# Reading a Minibinder Interface One Mutation at a Time

The target is the DUF3168 domain-containing protein from Pseudacidovorax.

Target sequence: MSIVATITSTLSGLVPAPGAEPSHRCYADVMPESSKAPAVPAIVFQRVGGGSIVLLEQEMPDLRNARIQITSWATTRLLAEQLADRVEEAMRLSPDLQATPLGEPIDRYDSDTKLRGSTQDFSVWLPR

Starting minibinder: SNVERMSLTEANRRLIRLYAKMLRGERLSQAELFLLDELSAKVLEQGSDESFRAVDEEWRREQ

Here is the predicted structure of the unmutated complex.
Amino acid sequence: MSIVATITSTLSGLVPAPGAEPSHRCYADVMPESSKAPAVPAIVFQRVGGGSIVLLEQEMPDLRNARIQITSWATTRLLAEQLADRVEEAMRLSPDLQATPLGEPIDRYDSDTKLRGSTQDFSVWLPR
Amino acid sequence: SNVERMSLTEANRRLIRLYAKMLRGERLSQAELFLLDELSAKVLEQGSDESFRAVDEEWRREQ
């Protein structure tokens, strides 16, 4: 399963489905554009790096590293934080991702939509 | 829609209940999803810093 599919599967239960299942408000790269009110809560994620090699006792040549940036969008600051807490929990507990948070979330504000976001990066190890 | 005539305070309260439902892992019905989106629009268009803090305070009370 691709990294995009695995992350989507891990997080999609945290956000509403905008139509037919399994389509949820969990998106790779960009949130869909809309001429209507923002469709939140929603999660957007993007690969922003990766490729470290484990040099200690074991190399893991069958695994690749990716740095994944995940933004939780909601109507208010606290609701965005609540969603982000669930995202961190789901990422940490996923048996498929071997994910580690790379720090505390940071606040985001989108002046066009007035949405509040919470952005957190993760180190993820997945099979090649 | 009834959301247009709703006070901002009531819209905030209804929005929080829908978020709480979702964050518990429950699915929203199609009607609830439409309501969520209408409430979000109202809260974002009519909200102030004070009203956004009021939503957050109500969330904490319902925990």
């Amino acid at each position: 399963m691709s990294i995009v599919a695995t992350i989507t599967s891990t997080l999609s239960g945290l956000v509403p489905a905008p139509g037919a299942e399994p389509s949820h408000r969990c998106y790779a790269d960009v949130m869909p554009e809309s001429s209507k009110a923002p469709a939140v809560p929603a999660i957007v994620f993007q690969r922003v790096g990766g490729g470290s090699i484990v040099l200690l006792e074991q190399e893991m040549p069958d695994l690749r590293n990716a740095r994944i940036q995940i933004t939780s969008w909601a109507t208010t600051r606290l609701l965005a934080e609540q969603l982000a807490d669930r995202v961190e929990e789901a990422m940490r507990l996923s048996p498929d991702l071997q994910a580690t948070p790379l720090g505390e979330p940071i606040d985001r504000y989108d002046s066009d939509t007035k949405l509040r976001g919470s952005t957190q990066d993760f180190s993820v190890w997945l099979p090649r | 829609s009834n959301v247009e005539r709703m006070s901002l305070t009531e819209a905030n309260r209804r929005l929080i209940r829908l978020y709480a439902k979702m964050l518990r892992g429950e699915r929203l019905s199609q009607a609830e999803l439409f309501l969520l989106d209408e409430l979000s629009a109202k809260v974002l268009e009519q909200g102030s810093d004070e009203s956004f803090r009021a939503v957050d305070e109500e969330w904490r009370r319902e925990q």

Every structure and every statement about binding here comes from computation; nothing has been measured in the laboratory.

## Leucines on helices 1 and 2

L36 sits on the binder's helix 2, where it makes only light contact with the target's P16, R25, V40 and P41. Would a larger, aromatic side chain fill that space better? The mutation is L36F.

The mutant is predicted to bind much worse, so the starting design remains the baseline. F36 has no reliably modelled position, which leaves no new contacts to read. Perhaps the flat, bulky ring does not fit where leucine only grazes the surface.

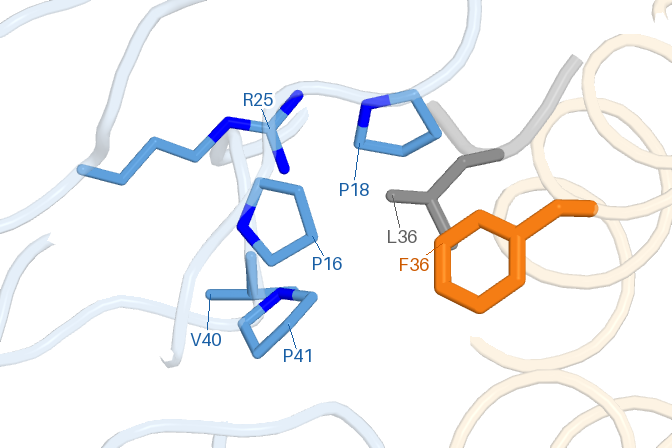
Close-up of L36F, with the old side chain in gray, the new one in orange and the target's P16, P18, R25, V40 and P41 in blue. Throughout, dashed lines are the polar contacts of just the one model drawn; a bond that most other predictions lack is treated as absent in the text.

On helix 1, the binder's L15 rests against the target's T75. How much can one leucine matter? L15A trims it to a single methyl group.

Predicted binding is reduced, and the baseline stands. The model now places the binder differently on the target, with A15 only just reaching the target's I53. A likely reason is that alanine offers too little greasy surface to help hold the original placement.

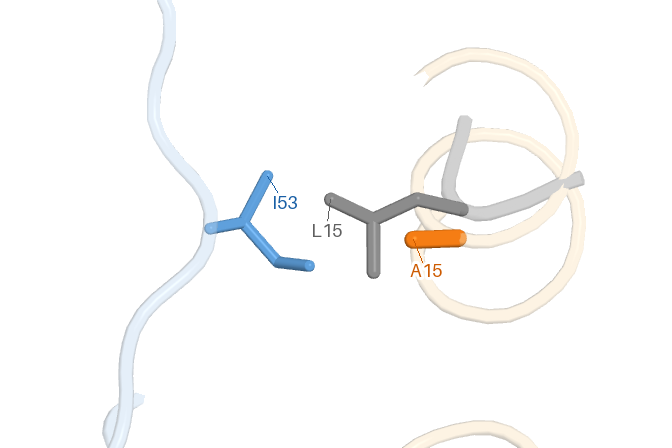
Close-up of L15A beside the target's I53, with the old binder laid onto the new pose.

Back on helix 2, the binder's L33 packs against the target's P16, P18 and R25, while L36 still makes its light contacts. What if L33 becomes polar and L36 becomes longer and more flexible? This mutant carries L33Q and L36M together.

It is predicted to bind worse, and neither mutation is kept. Q33 holds on to P16 alone, while M36 now packs against P41. Swapping a greasy side chain for a polar one beside prolines may be costly, but the pair cannot show which mutation does the harm.

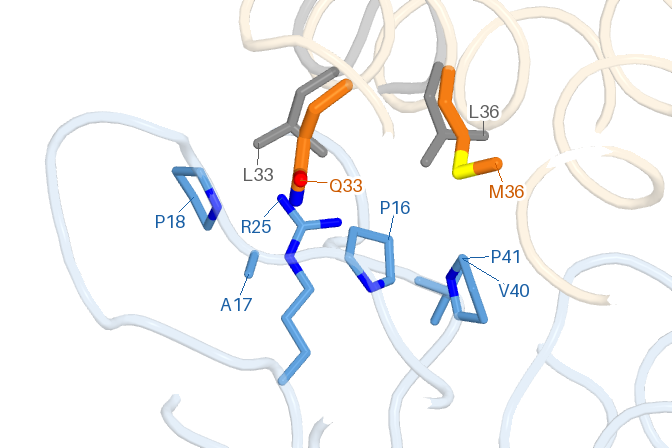
Close-up of L33Q and L36M, with the target's P16, A17, P18, R25, V40 and P41.

## Position 36, helix 3 and the tyrosine of helix 1

Isoleucine is as greasy as leucine but branches closer to the backbone. Does that shape suit position 36? The mutant combines L36I with S51A, on helix 3, where S51 has no steady contact with the target.

This time predicted binding is improved, and both mutations join the baseline. I36 still only brushes V40 and P41, and A51 touches nothing on the target. Elsewhere, the binder's L15 gains L79, I16 gains L78 and L23 gains Q82, while L33 loses R25, F52 loses R116 and V55 loses T76. These mixed changes do not explain the gain or divide it between the two mutations.

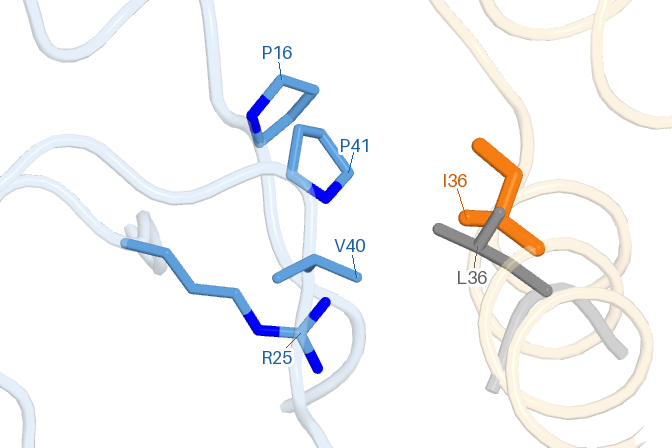
Close-up of L36I, with the target's P16, R25, V40 and P41.

The binder's Y19, on helix 1, packs against the target's P41, A74 and L79. On helix 2, F34 lies against P18. Can a smaller greasy residue replace the tyrosine while a charged one replaces the phenylalanine? The mutations are Y19I and F34R.

The answer from the model is a much worse predicted binder, and the baseline is unchanged. I19 keeps P41 and L79 but loses A74, and R34 still packs on P18. The pose also shifts, costing I16 its contact with L78 and R60 its salt bridge with the target's E81. Losing two aromatic side chains at once may weaken the packing, though their shares cannot be separated here.

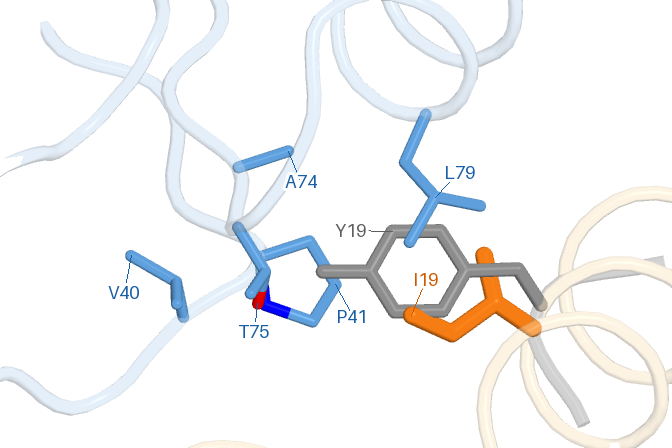
Close-up of Y19I, with the target's V40, P41, A74, T75 and L79.

Perhaps the ring at position 19 is what counts, and its hydroxyl group is dispensable. Y19F keeps the ring. It arrives with L44H on helix 2, where the binder's L44 packs against the target's P38, T75, K114 and L115. Does the aromatic ring preserve the interface?

The mutant is predicted to bind much worse, and it is set aside. The binder moves to a different pose, where F19 packs on I53, L55, P61, L63 and W125, and H44 packs on V54. Both mutations change polarity, one removing a hydroxyl and the other adding a polar ring, so either could contribute to the move.

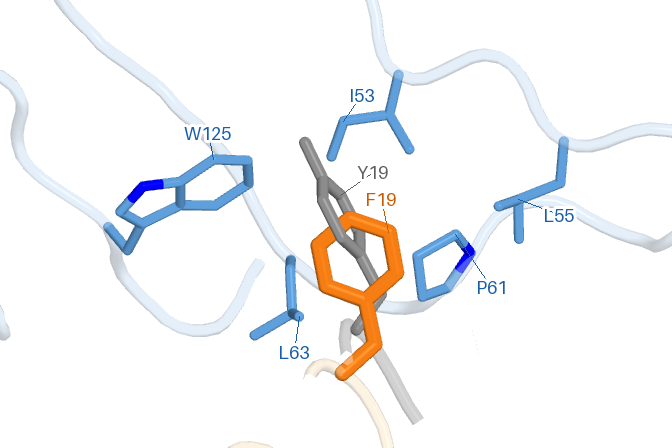
Close-up of Y19F among the target's I53, L55, P61, L63 and W125, with the old binder laid onto the new pose.

## The P18–G19 loop, the L78–L79 helix and T76

The binder's Q30, on helix 2, packs on the target's P18, and its side chain hydrogen-bonds to the backbone of G19. What does a negative charge do there? Q30E tests it.

Predicted binding is essentially unchanged, and the baseline keeps Q30. E30 makes the same two contacts, which fits the flat result: glutamate is similar in size and can also hydrogen-bond.

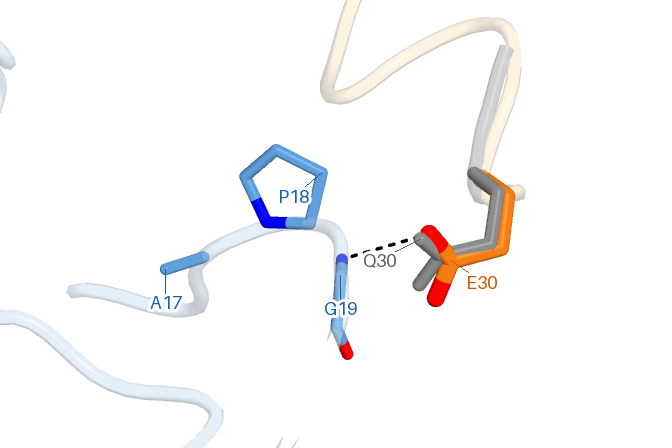
Close-up of Q30E, with the target's A17, P18 and G19.

On helix 1, the baseline's I16 packs against two leucines of the target, L78 and L79. Is that contact worth having, or is it a bystander? I16A removes most of the side chain.

Predicted binding is reduced, so I16 stays. A16 has no steady contact with the target, and the lost greasy packing is a reasonable explanation.

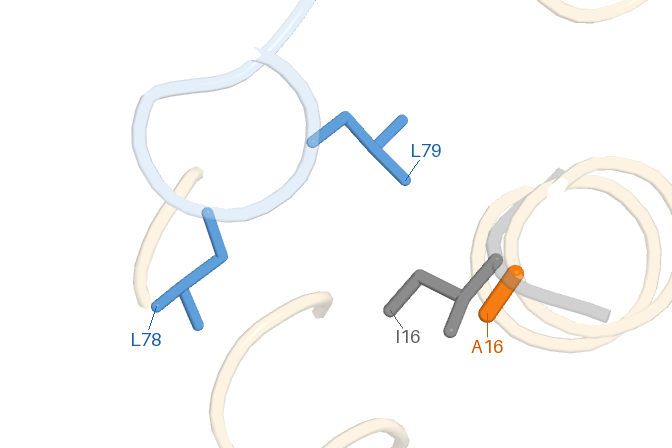
Close-up of I16A, with the target's L78 and L79.

Next comes the binder's F52, on helix 3, which packs on the target's T76 in the current baseline. Is an aromatic ring needed beside a small threonine? F52I replaces it with a compact, branched side chain.

The mutant is predicted to bind better, and F52I is carried forward alongside L36I and S51A. Yet I52 packs on T76 just as F52 does, so the contacts do not account for the improvement.

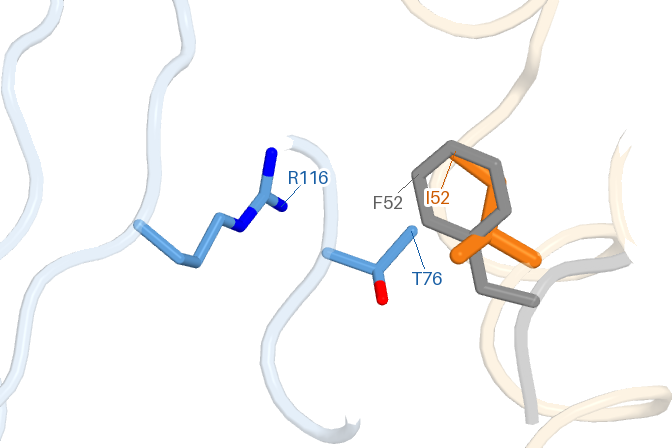
Close-up of F52I, with the target's T76 and R116.

## Helix 1 backbone, helix 2 contacts and the R25 salt bridge

The binder's L23, near the end of helix 1, packs on the target's Q82, L83 and R86. Its L33 packs on P16, A17 and P18. What happens when the first becomes proline and the second becomes aromatic? The mutations are L23P and L33F.

Predicted binding is much worse, and the baseline holds. P23 keeps R86 and picks up L14, but loses Q82 and L83; F33 keeps P16 and A17 but loses P18. Contacts from L15 to T75 and from I16 to L78 also disappear. Proline commonly disturbs helices, which may explain some of the damage, but the effect of L33F remains unresolved.

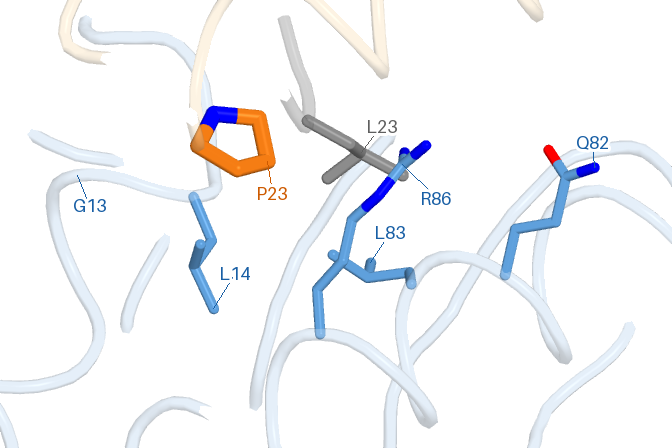
Close-up of L23P, with the target's G13, L14, Q82, L83 and R86.

Does the charge swap at position 30 behave differently now that the baseline carries I52? Q30E returns, again replacing a glutamine that packs on P18 and hydrogen-bonds to the backbone of G19.

Once more, predicted binding is about the same, and Q30 is retained. E30 repeats both contacts, suggesting that the added charge matters little here.

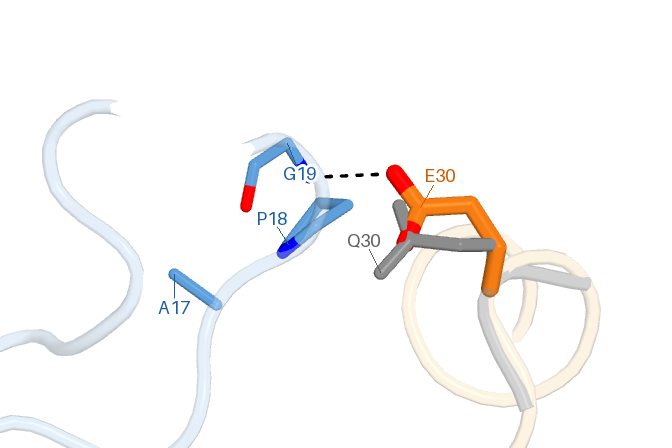
Close-up of Q30E on the current baseline, with the target's A17, P18 and G19.

The binder's D37 forms a salt bridge with the target's R25, while L44 packs on P38, T75, K114 and L115. Can an uncharged relative stand in for the aspartate while isoleucine replaces the leucine? This mutant has D37Q and L44I.

It is predicted to bind much worse and is not adopted. In a different pose, Q37 packs on L102 and hydrogen-bonds to S123, while I44 packs on S52 and V54. Glutamine cannot supply the negative charge that pairs with R25, a plausible factor, although L44I changes at the same time.

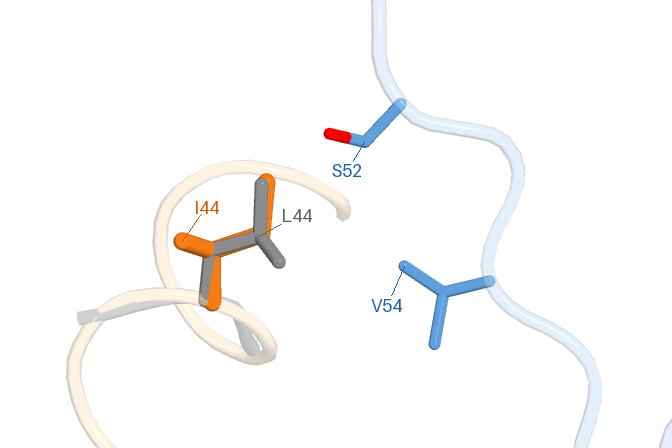
Close-up of L44I beside the target's S52 and V54, with the old binder laid onto the new pose.

## Aromatic positions and the T75 contact

F34R appeared earlier beside Y19I. What does it do alone, when the binder's F34 packs on the target's P18?

Predicted binding is reduced, and F34 remains. R34 still packs on P18, and the binder's D56 gains a hydrogen bond to the backbone of L78, while A41 loses its contact with P38. A charged, flexible side chain may simply be a poorer partner for proline than an aromatic ring.

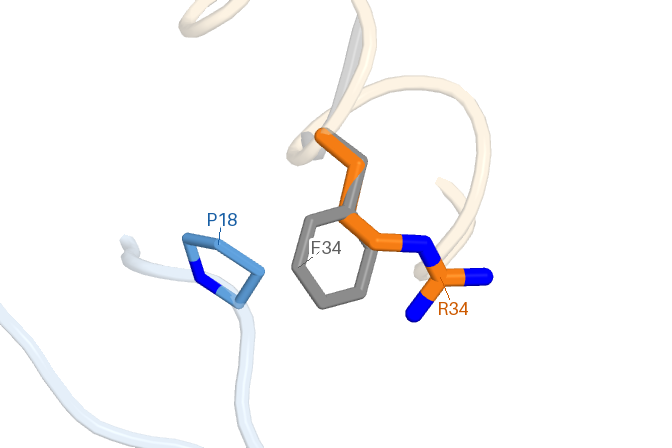
Close-up of F34R, with the target's P18.

Y19 still packs on P41, A74 and L79, and Q30 still reaches P18 and the backbone of G19. Would purely greasy side chains serve at both positions? The pair is Y19L and Q30M.

The mutant is predicted to bind much worse, leaving the baseline as it was. Neither new side chain has a dependable modelled position. Methionine cannot replace glutamine's side-chain hydrogen bond, and leucine lacks tyrosine's ring and hydroxyl; either loss could matter.

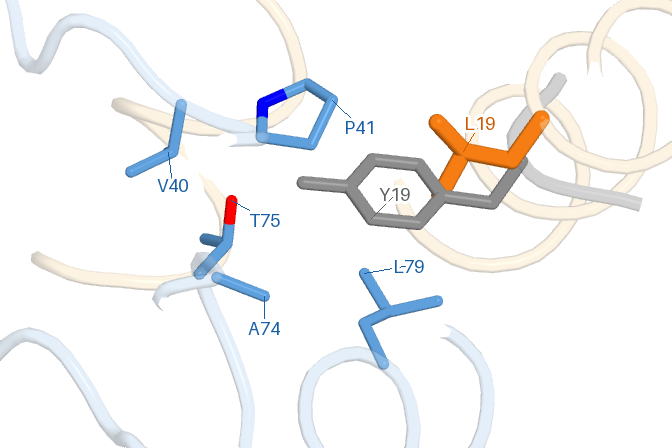
Close-up of Y19L, laid onto the earlier design's pose, with the target's V40, P41, A74, T75 and L79.

On helix 3, the binder's W59 packs its large aromatic side chain against the target's L78. Could a glutamate work there instead? The mutation is W59E.

Predicted binding falls sharply, and W59 is kept. The model gives no trustworthy placement for E59. Putting a negative charge in place of a broad greasy surface facing leucine is a likely cause.

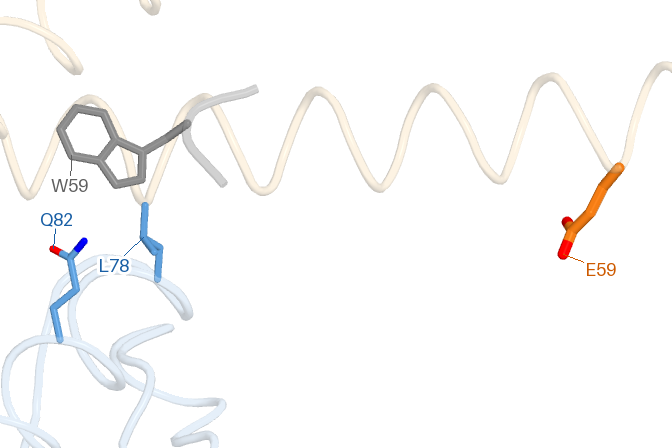
Close-up of W59E, laid onto the earlier design's pose, with the target's L78 and Q82.

Finally for this surface, the binder's V43, on helix 2, packs on the target's T75. Does one extra carbon make a difference? V43I asks.

The mutant is predicted to bind better, and V43I enters the baseline. I43 still packs on T75. The backbones of the binder's L44 and G47 now hydrogen-bond to K114, and D49 hydrogen-bonds to Y109, while L44 loses L115 and I52 loses T76. The slightly larger greasy side chain may favor this arrangement, though the link is indirect.

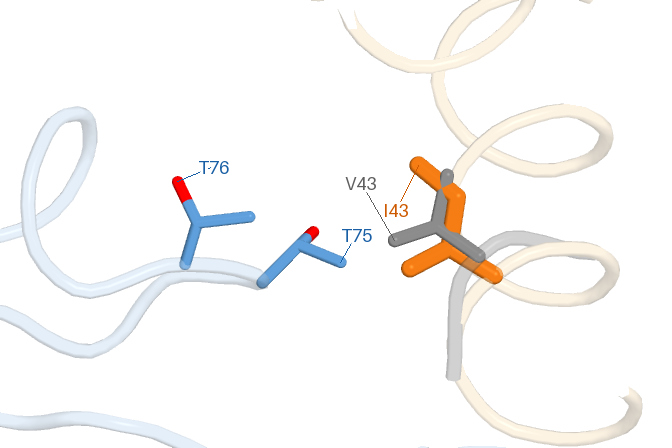
Close-up of V43I, with the target's T75 and T76.

## The finished interface

The overall best design is this last baseline, carrying L36I, S51A, F52I and V43I. It is predicted to bind much better than the starting design.

Final sequence: SNVERMSLTEANRRLIRLYAKMLRGERLSQAELFLIDELSAKILEQGSDEAIRAVDEEWRREQ

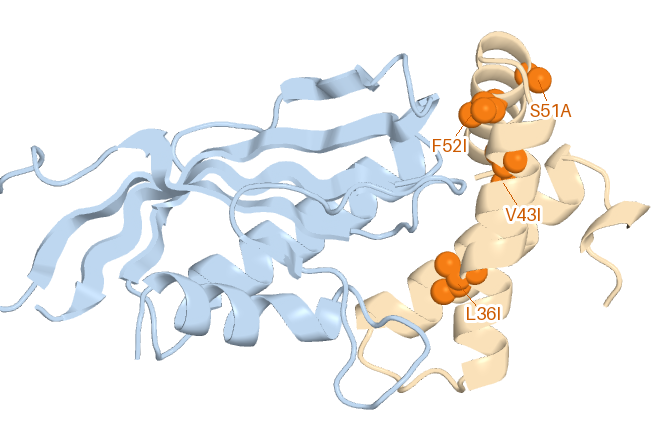
The whole final complex, with the target in pale blue, the binder in pale orange and the side chains that differ from the start as orange spheres.

## What this target wants from a binder

The predictions favor a greasy helix 1 against the target's T75, L78 and L79. L15 and I16 should stay large and apolar, since cutting either to alanine reduces predicted binding. Y19 looks important: isoleucine, phenylalanine and leucine all accompany much worse predictions, though always with a second mutation. L23 is best left as leucine, and proline avoided in this helix, with the caution that L23P was tried only alongside L33F.

On helix 2, the predictions favor an aromatic F34 against P18, and a residue at position 30 that can hydrogen-bond to the backbone of G19; glutamine and glutamate serve equally. Leucine remains the safest choice at 33 and 44, and aspartate at 37 opposite R25, but their replacements were tested only in pairs. Position 36 should avoid phenylalanine; isoleucine appears in an improved pair, so its own contribution is uncertain. At 43, isoleucine is favored over valine.

On helix 3, W59 should remain a broad aromatic facing L78, not an acidic residue. Isoleucine is favored over phenylalanine at 52, for reasons the contacts do not reveal. The final model also shows charge pairs between the binder's R27, D49 and R60 and the target's E21, R116 and E81. Keeping them is sensible, but no mutation here tests them directly.